Interface edits in a nanobody designed against a DUF4176 domain-containing protein

The target is a DUF4176 domain-containing protein, modelled with this sequence: MNVLPIGSVVRLKNGDVKLMILNRAPLYNKNGIIGYFDYSACIYPTGKVEEQVYFFNHENIEEIYFEGYIDEEEELFQKQYQLKMKDIPYERFKIEVSVK

The starting nanobody, numbered sequentially along its chain, is: QVQLVESGGGLVQPGGSLRLSCAASGFTLSADSNIQMGWFRQAPGQGLEAVAAINPSGSATYYADSVKGRFTISRDNSKNTLYLQMNSLRAEDTAVYYCAAMDTTGGSVFDAKVYWGQGTLVTVSS

Here is the predicted structure of the unmutated complex.
Amino acid sequence: MNVLPIGSVVRLKNGDVKLMILNRAPLYNKNGIIGYFDYSACIYPTGKVEEQVYFFNHENIEEIYFEGYIDEEEELFQKQYQLKMKDIPYERFKIEVSVK
Amino acid sequence: QVQLVESGGGLVQPGGSLRLSCAASGFTLSADSNIQMGWFRQAPGQGLEAVAAINPSGSATYYADSVKGRFTISRDNSKNTLYLQMNSLRAEDTAVYYCAAMDTTGGSVFDAKVYWGQGTLVTVSS
């Protein structure tokens, strides 16, 4: 499973705000326990304002408007990402799934 | 040099108990540190599974659903030691158990420092 490059612009399911991806596998503190999400992002096009950062996973994405820049360094990161994900020493958190 | 050494594994019958210990050296566990401790396990031919985690002060814990109510994580910062009390053991708990120290100051999984023990084998069999 390929991870989106930083700079990608997306929209989440049940949301209408565009988000620009800042990081892959960011750490997150949930009630005192550190785990991770697939992504963190800021609001597009205004960017990161103070501490406003959104955390979510790939399955939370409804639409991808733009895929970020991909060069040899990003391709290497993608390979290292896939290897790292096999032995992650952190819980992967999930955004709570809506009940219909 | 940072070192984590697990002990307390062994052979036990279903329904039995074991207490795993993880002695840390080369760094100090403290309530004010940025070090989250955890237990992970790996059965043969399977991936690594998070079992339990505990924050620096011991005030917050995490348990995998498969072990809730049976396992208890704790830390004794004065002894630089992490524990896992395993009760009501089942055959599916058979695995190599690893202690991990995880620096919480990293921005992502890729820049976070993690230290692993060598593992201790737990076999649950009649």
């Amino acid at each position: 499973m390929n991870v989106l490059p930083i700079g990608s612009v997306v929209r989440l399911k049940n949301g209408d705000v565009k988000l620009m991806i800042l990081n892959r596998a960011p750490l997150y503190n949930k009630n005192g326990i550190i785990g991770y999400f697939d992504y963190s992002a800021c609001i597009y096009p205004t960017g990161k304002v103070e501490e406003q950062v959104y955390f979510f996973n790939h399955e939370n994405i409804e639409e991808i408007y733009f895929e970020g820049y991909i060069d040899e360094e990003e391709e290497l990161f993608q390979k290292q990402y896939q290897l790292k994900m096999k032995d992650i020493p952190y819980e992967r958190f999930k955004i709570e799934v809506s009940v219909k | 040099q940072v070192q984590l050494v697990e002990s307390g594994g062994g052979l036990v019958q279903p329904g039995g108990s074991l207490r795993l210990s993880c002695a840390a050296s080369g760094f100090t566990l403290s309530a004010d540190s940025n070090i989250q401790m955890g237990w992970f396990r790996q059965a043969p031919g399977q991936g690594l599974e998070a079992v339990a985690a505990i924050n620096p002060s011991g005030s917050a814990t995490y348990y995998a659903d498969s072990v809730k109510g049976r396992f208890t994580i704790s830390r004794d910062n004065s002894k630089n030691t992490l524990y896992l009390q395993m009760n009501s053991l089942r055959a599916e708990d058979t695995a190599v158990y690893y202690c991990a120290a995880m620096d919480t100051t990293g921005g992502s999984v890729f820049d976070a420092k993690v230290y692993w023990g060598q593992g201790t084998l737990v076999t649950v069999s009649s």

All structures and binding effects described here are computed predictions, not measurements.

The first mutant combines G107D and F110M in CDR3 and is predicted to strengthen binding. Asp107 keeps the main-chain hydrogen bond that glycine makes with target Leu27. Met110 gives up target Ala25 but adds Gln80 to its helical neighbours Phe77, Tyr81 and Lys84. Binder Val109 also reaches target Met85, and binder Ala112 gains a backbone hydrogen bond to target Lys84. Flexible methionine may let the loop settle against the helix, although neither edit is tested alone. Both enter the parent sequence, on which the next mutant is built.

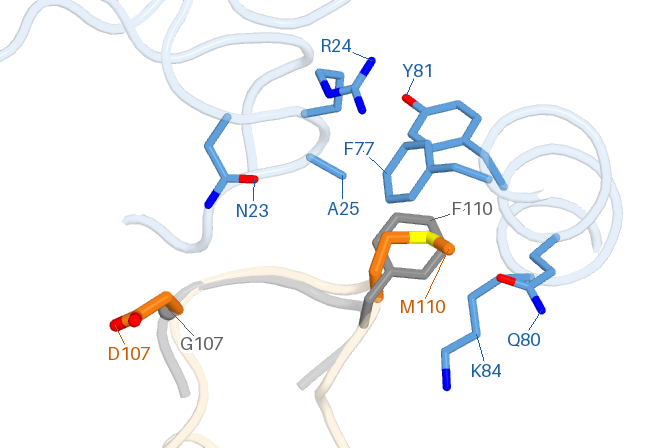
G107D and F110M near target Ala25, Phe77, Gln80, Tyr81 and Lys84, with old side chains gray, new ones orange and target residues blue. Dashes in these pictures mark polar contacts in a single prediction; a bond that most other predictions lack is treated as absent in the text.

With Q36V and A60Y, predicted affinity decreases sharply, and the pair is dropped. In the parent sequence, Gln36 of CDR1 hydrogen-bonds to the backbone of target Ile34, while Ala60 of CDR2 lies against target Gly32 and Ile33. The mutant cannot be placed reliably on the target. Valine has no side-chain group to make that bond, and tyrosine may be too large for alanine's site, so either could be responsible.

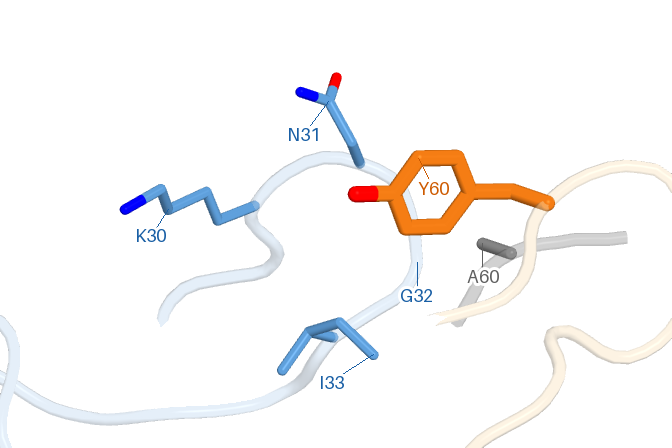
A60Y beside target Lys30, Asn31, Gly32 and Ile33.

The mutant carrying T61L and G106N comes out behind in the prediction and is set aside. Before and after, binder position 61 only grazes target Ile33, and position 106 only grazes target Leu27. These contacts do not explain the loss, though glycine's backbone freedom may matter to CDR3.

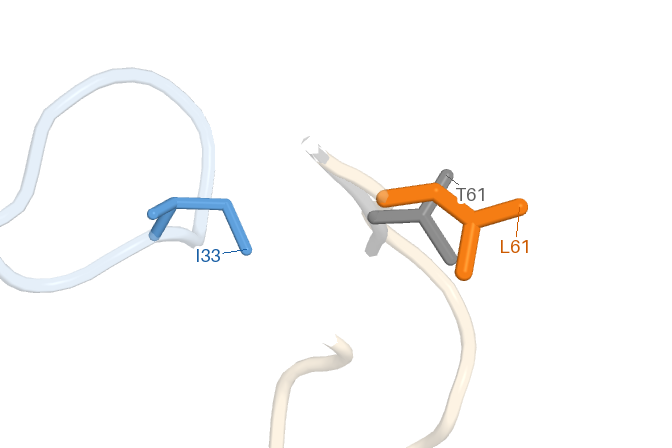
T61L next to target Ile33.

T104L is expected to reduce affinity and is not kept. Leucine rests on target Ile34 as threonine does, but neighbouring binder Asp103 loses its backbone hydrogen bond to target Tyr90. New bonds from binder Ser108 to the backbone of target Arg24 and Ala25 apparently do not compensate. The larger side chain may shift the CDR3 loop.

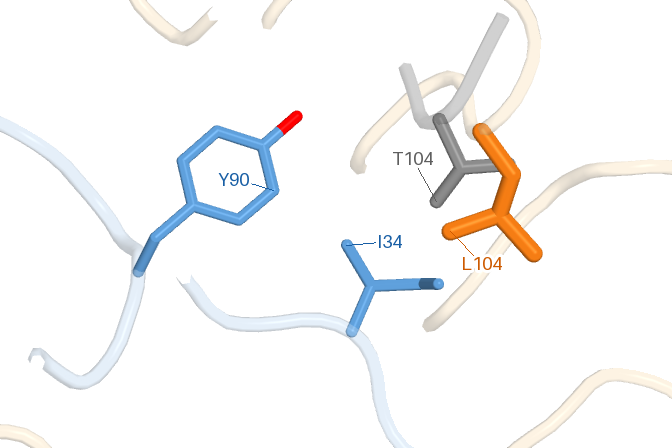
T104L with target Ile34 and Tyr90.

The modelled interaction gets much weaker with Q36Y, so glutamine stays. The new tyrosine still touches target Ile34 and hydrogen-bonds to target Asn29, but it forfeits glutamine's bond to the Ile34 backbone and its contact with target Ile33. Although binder Thr104 gains target Leu27, binder Ala60, Tyr62 and Asp103 lose interactions with target Ile33, Glu91 and Tyr90, respectively. The ring seems to disturb the fit well beyond its own site.

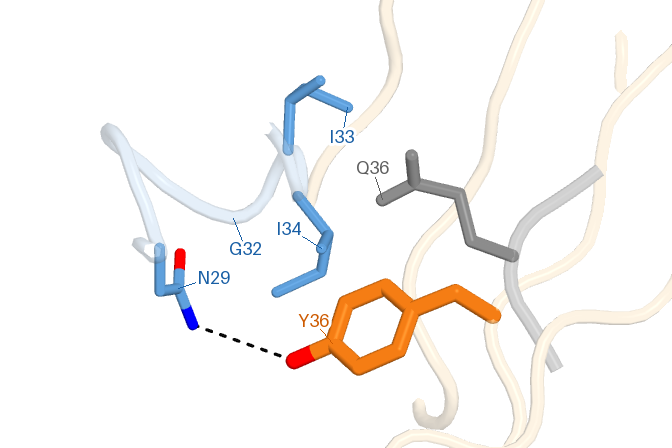
Q36Y among target Asn29, Gly32, Ile33 and Ile34.

A60S leaves predicted affinity essentially unchanged, and the parent sequence keeps alanine. Serine preserves the contacts with target Gly32 and Ile33 and adds a hydrogen bond to the backbone of target Asn31. That bond may do little more than repay the cost of taking the hydroxyl out of water.

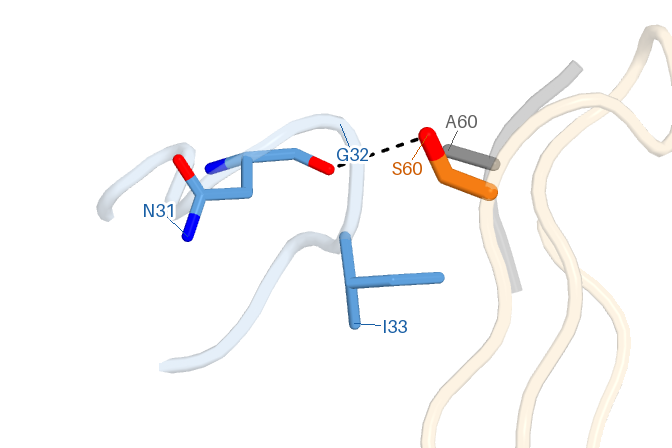
A60S beside target Asn31, Gly32 and Ile33.

Together, A60W and S108Y are predicted to weaken binding greatly, and both are discarded. Binder Ala60 sits directly against target Gly32 and Ile33, and binder Ser108 skims the target segment from Asn23 to Leu27. No dependable bound structure emerges for the mutant. Aromatic rings plausibly overfill one or both of these sites.

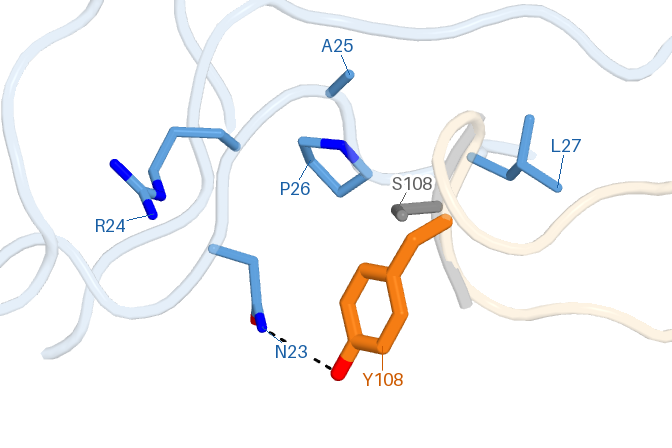
S108Y along the target segment from Asn23 to Leu27.

The N55V and D107T mutant comes out far behind in the prediction and is not pursued. In the parent sequence, Asn55 lightly brushes target Gly32 and Ile33, and Asp107 pairs its backbone with that of target Leu27. The mutant's binding mode is uncertain. Both new residues branch close to the main chain, which could disfavour the turn conformations that asparagine and aspartate readily adopt.

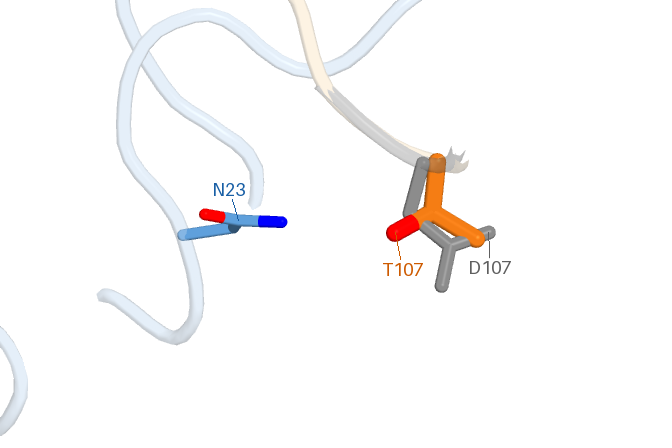
D107T near target Asn23.

Combining D103L with G106V is expected to reduce affinity substantially, leaving the parent sequence as it is. Binder Asp103 makes a backbone hydrogen bond to target Tyr90, whereas Leu103 has no persistent target contact. Binder Val106 remains marginal to target Leu27, and binder Ser108 gains bonds to the backbone of target Arg24 and Ala25. As with T104L, the trade is unfavourable, suggesting that side chains here help position the loop's backbone.

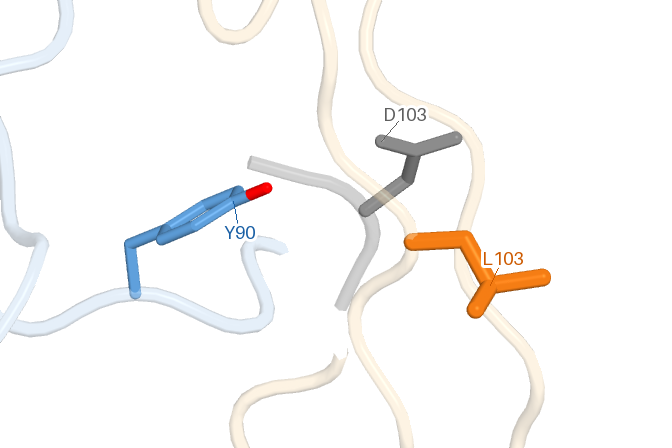
D103L with target Tyr90.

Predicted affinity increases with Y62K, which joins the parent sequence. Tyrosine at this CDR2 position touches target Ile33 and Glu91 and hydrogen-bonds to the latter. Lysine keeps both neighbours, reaches target Phe93 and forms a salt bridge with Glu91. Binder Ser108 also bonds to the backbone of target Arg24 and Ala25, this time with the bond to target Tyr90 intact. Lysine probably suits the site because its aliphatic stem can lie along nonpolar residues while its charged tip meets the carboxylate.

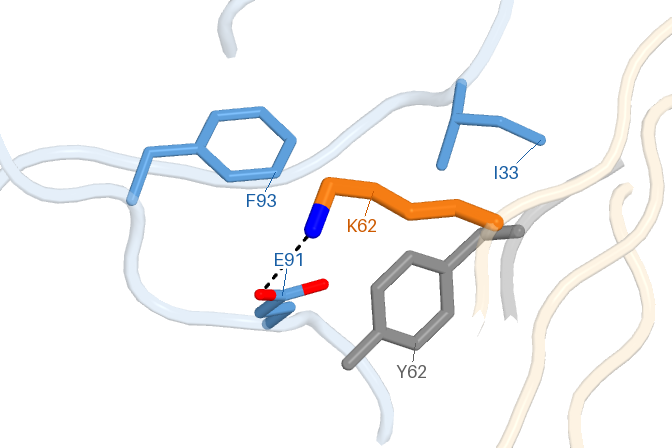
Y62K among target Ile33, Glu91 and Phe93.

Tried on this new parent sequence, A60S again comes out about level in the prediction and is not adopted. Serine contacts target Gly32 and Ile33 just as alanine does, now without the bond to target Asn31. The site appears to accept either small residue.

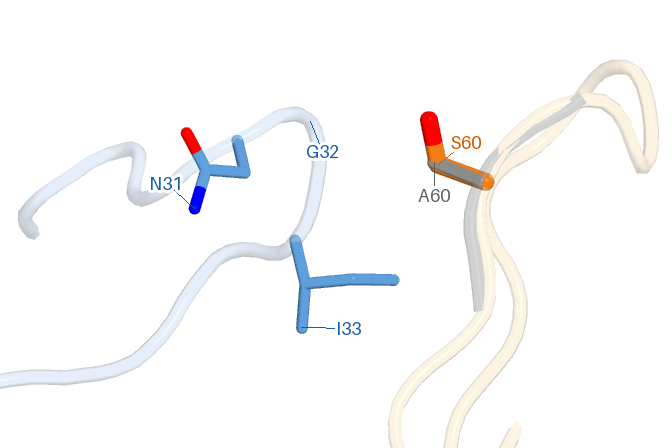
A60S with target Asn31, Gly32 and Ile33.

V109T is predicted to weaken binding markedly, so valine is retained. Binder Val109 nestles among target Ala25, Tyr36, Lys84, Met85, Ile88 and Tyr90. Threonine keeps the main-chain bond to Ala25 and adds a side-chain bond to the same backbone, but loses target Tyr36 and Lys84. Binder Ser108 also loses its bonds to the target, and binder Val114 parts from target Tyr90. Since threonine and valine are similar in shape, the likely cost is a hydroxyl in a largely nonpolar pocket.

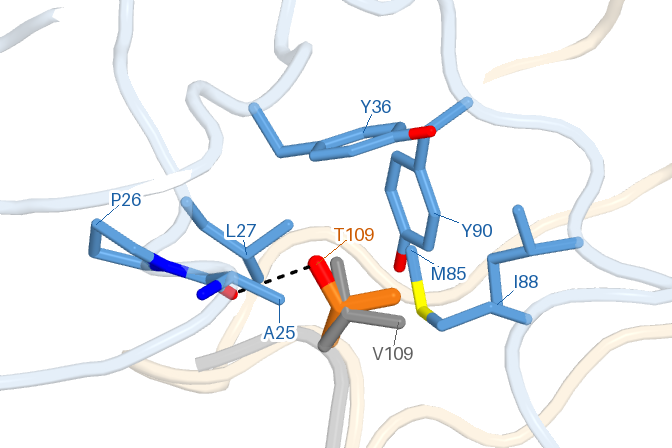
V109T surrounded by target Ala25, Tyr36, Met85, Ile88 and Tyr90.

With A112Y, the modelled interaction gets far weaker, and the edit is rejected. Tyrosine preserves alanine's backbone bond to target Lys84 and its contact with target Tyr90. The losses lie nearby, where binder Ala100, Val109 and Val114 separate from target Pro89, Met85 and Tyr90, respectively. The added bulk may wedge CDR3 away from this surface.

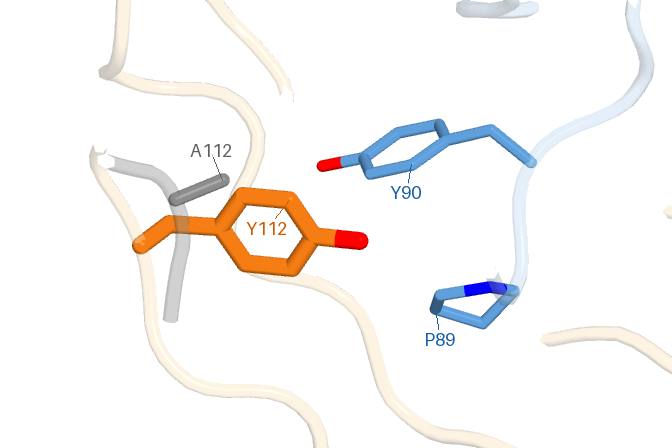
A112Y beside target Pro89 and Tyr90.

For N55L with G106S, predicted affinity decreases steeply, and neither edit is kept. Binder Leu55 meets target Gly32 more fully than asparagine does, while Ser106, like glycine, scarcely reaches target Leu27. Elsewhere, binder Lys62 comes close to the like charge of target Lys30, and binder Ser108 loses its bonds to the target backbone. Repulsion and lost hydrogen bonds may outweigh the added packing.

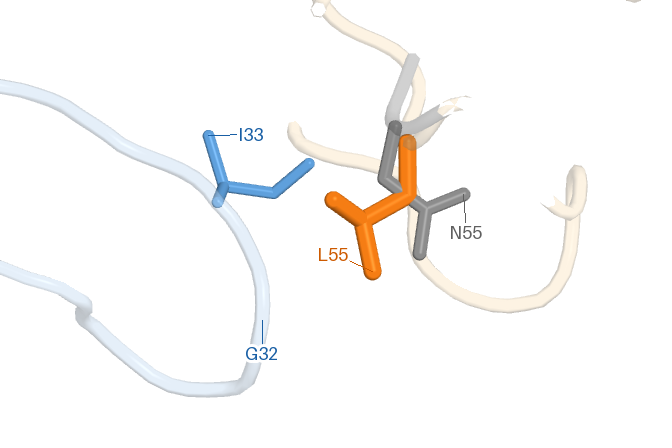
N55L next to target Gly32 and Ile33.

A mutant bearing N55Y and A100W is expected to reduce affinity severely and is dropped. In the parent sequence, Asn55 lies at the fringe of target Gly32 and Ile33, and Ala100 rests against target Pro89. The mutant's placement is too uncertain to assign contacts, but crowding by either ring is a reasonable inference.

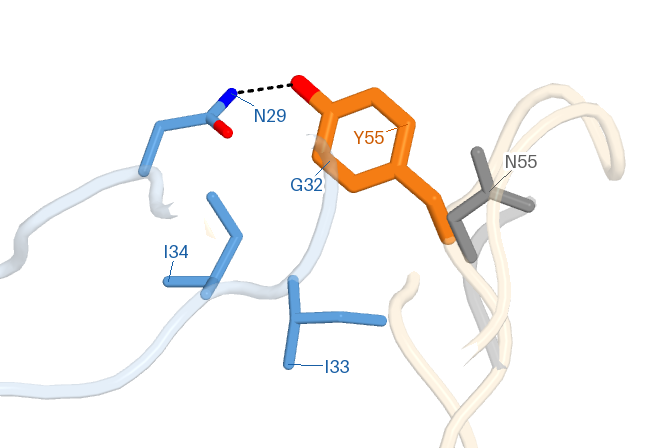
N55Y near target Asn29, Gly32, Ile33 and Ile34.

The modelled interaction gets stronger with M102A, and this edit is carried forward. Alanine touches target Pro89 and Tyr90 just as methionine does, so the contacts offer no direct explanation. Possibly only the base of the side chain is needed, and trimming the rest eases the fit of CDR3.

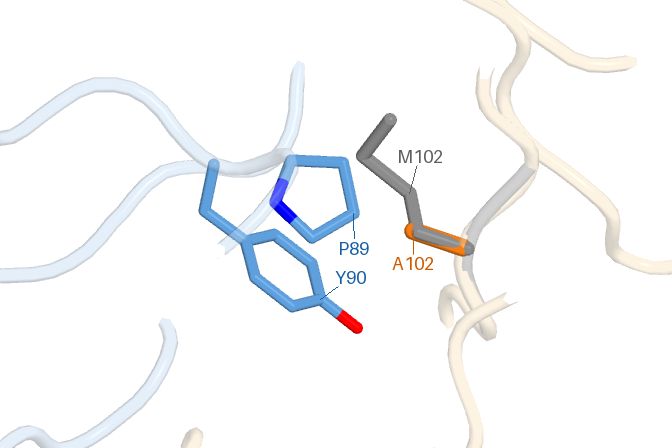
M102A against target Pro89 and Tyr90.

Pairing D107V with V109Y is predicted to weaken binding greatly, and the parent sequence stands. Binder Asp107 and Val109 make main-chain bonds to target Leu27 and Ala25, respectively, with the valine side chain enclosed in its pocket. The mutant yields no trustworthy complex. Tyrosine probably exceeds that pocket, although a branched residue at 107 may also strain the loop.

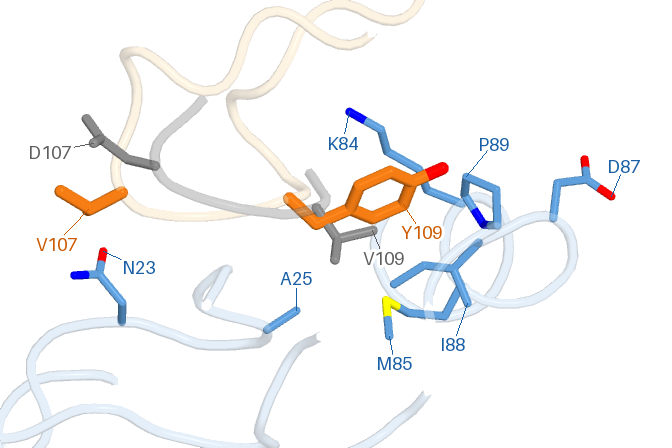
D107V and V109Y with target Asn23, Ala25, Lys84, Met85 and Ile88.

The I35L and T104A mutant comes out ahead in the prediction and becomes the parent sequence. Binder position 35 in CDR1 makes no lasting target contact with either side chain. Ala104 retains only a trace of threonine's contact with target Ile34, and binder Val114 loses target Tyr90, so the contacts do not account for the gain. A preference for less bulk at 104 would agree with T104L, but an internal effect of Leu35 is also possible.

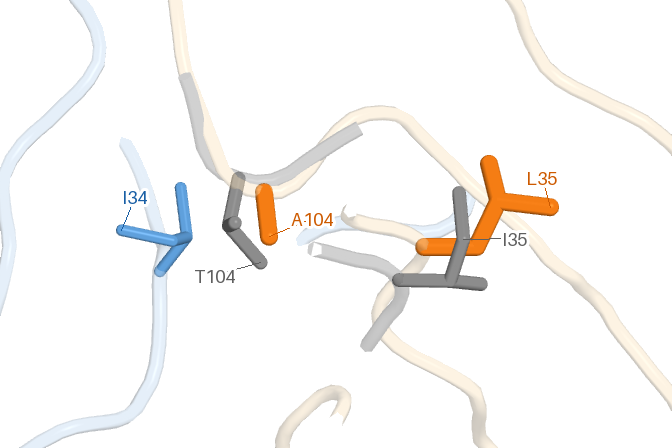
I35L and T104A with target Ile34.

With D107E and S108I, predicted affinity decreases sharply, and the edits are not retained. In the parent sequence, Asp107 and Ser108 hydrogen-bond to the target backbone, the former at Leu27 and the latter at Arg24 and Ala25. The mutant has no well-defined bound arrangement. Isoleucine removes a hydroxyl and adds bulk close to the target's main chain, which may explain the loss, though the longer glutamate could contribute.

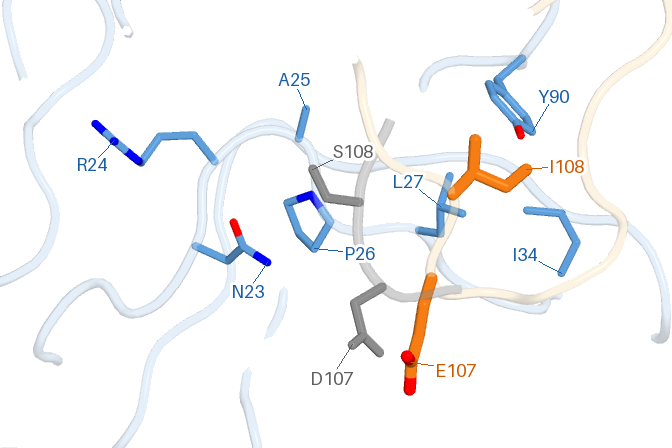
D107E and S108I laid onto the parent sequence's pose, near target Asn23 to Leu27, Ile34 and Tyr90.

The best design overall carries I35L, Y62K, M102A, T104A, G107D and F110M. It comes out far ahead of the starting nanobody in the prediction, with a confidently modelled interface. Its sequence is: QVQLVESGGGLVQPGGSLRLSCAASGFTLSADSNLQMGWFRQAPGQGLEAVAAINPSGSATKYADSVKGRFTISRDNSKNTLYLQMNSLRAEDTAVYYCAAADATGDSVMDAKVYWGQGTLVTVSS

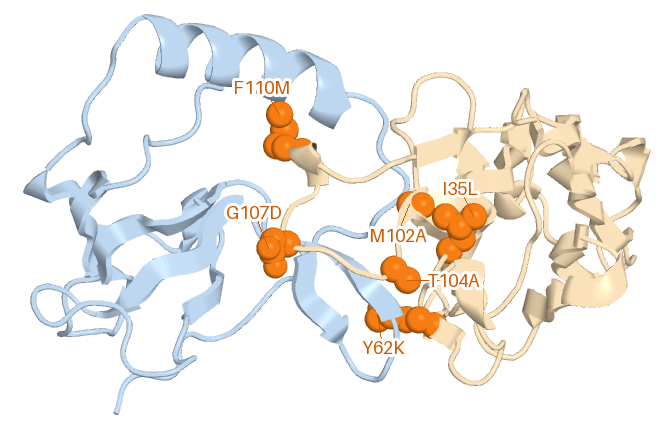
The final complex, with the target pale blue, the binder pale orange and side chains that differ from the start as orange spheres.

Against this target, the predictions favour a binder whose CDR3 hydrogen-bonds to the target backbone at Arg24, Ala25 and Leu27, using Asp107, Ser108 and Val109. Binder position 109 calls for a compact nonpolar side chain, and methionine at 110, introduced together with Asp107, fits along the target helix. Small residues at binder positions 100, 102 and 112 suit target Pro89 and Tyr90, with framework Phe40 and Trp116 also covering the proline and binder Asp103 bonding to the tyrosine. Around target Gly32 to Ile34, the preferred binder residues are glutamine at 36, alanine or serine at 60 and, alongside Leu35, alanine at 104. Lysine at binder position 62 complements target Glu91.

The predictions disfavour a polar side chain at binder position 109, leucine at 104, and tyrosine at 36 or 112. On the less direct evidence of paired edits, they also disfavour bulk at 60, 100, 108 and 109 and replacement of binder Asn55, Asp103 or Gly106. An added hydrogen bond is not in itself expected to enhance affinity, particularly when it displaces existing packing or backbone bonds.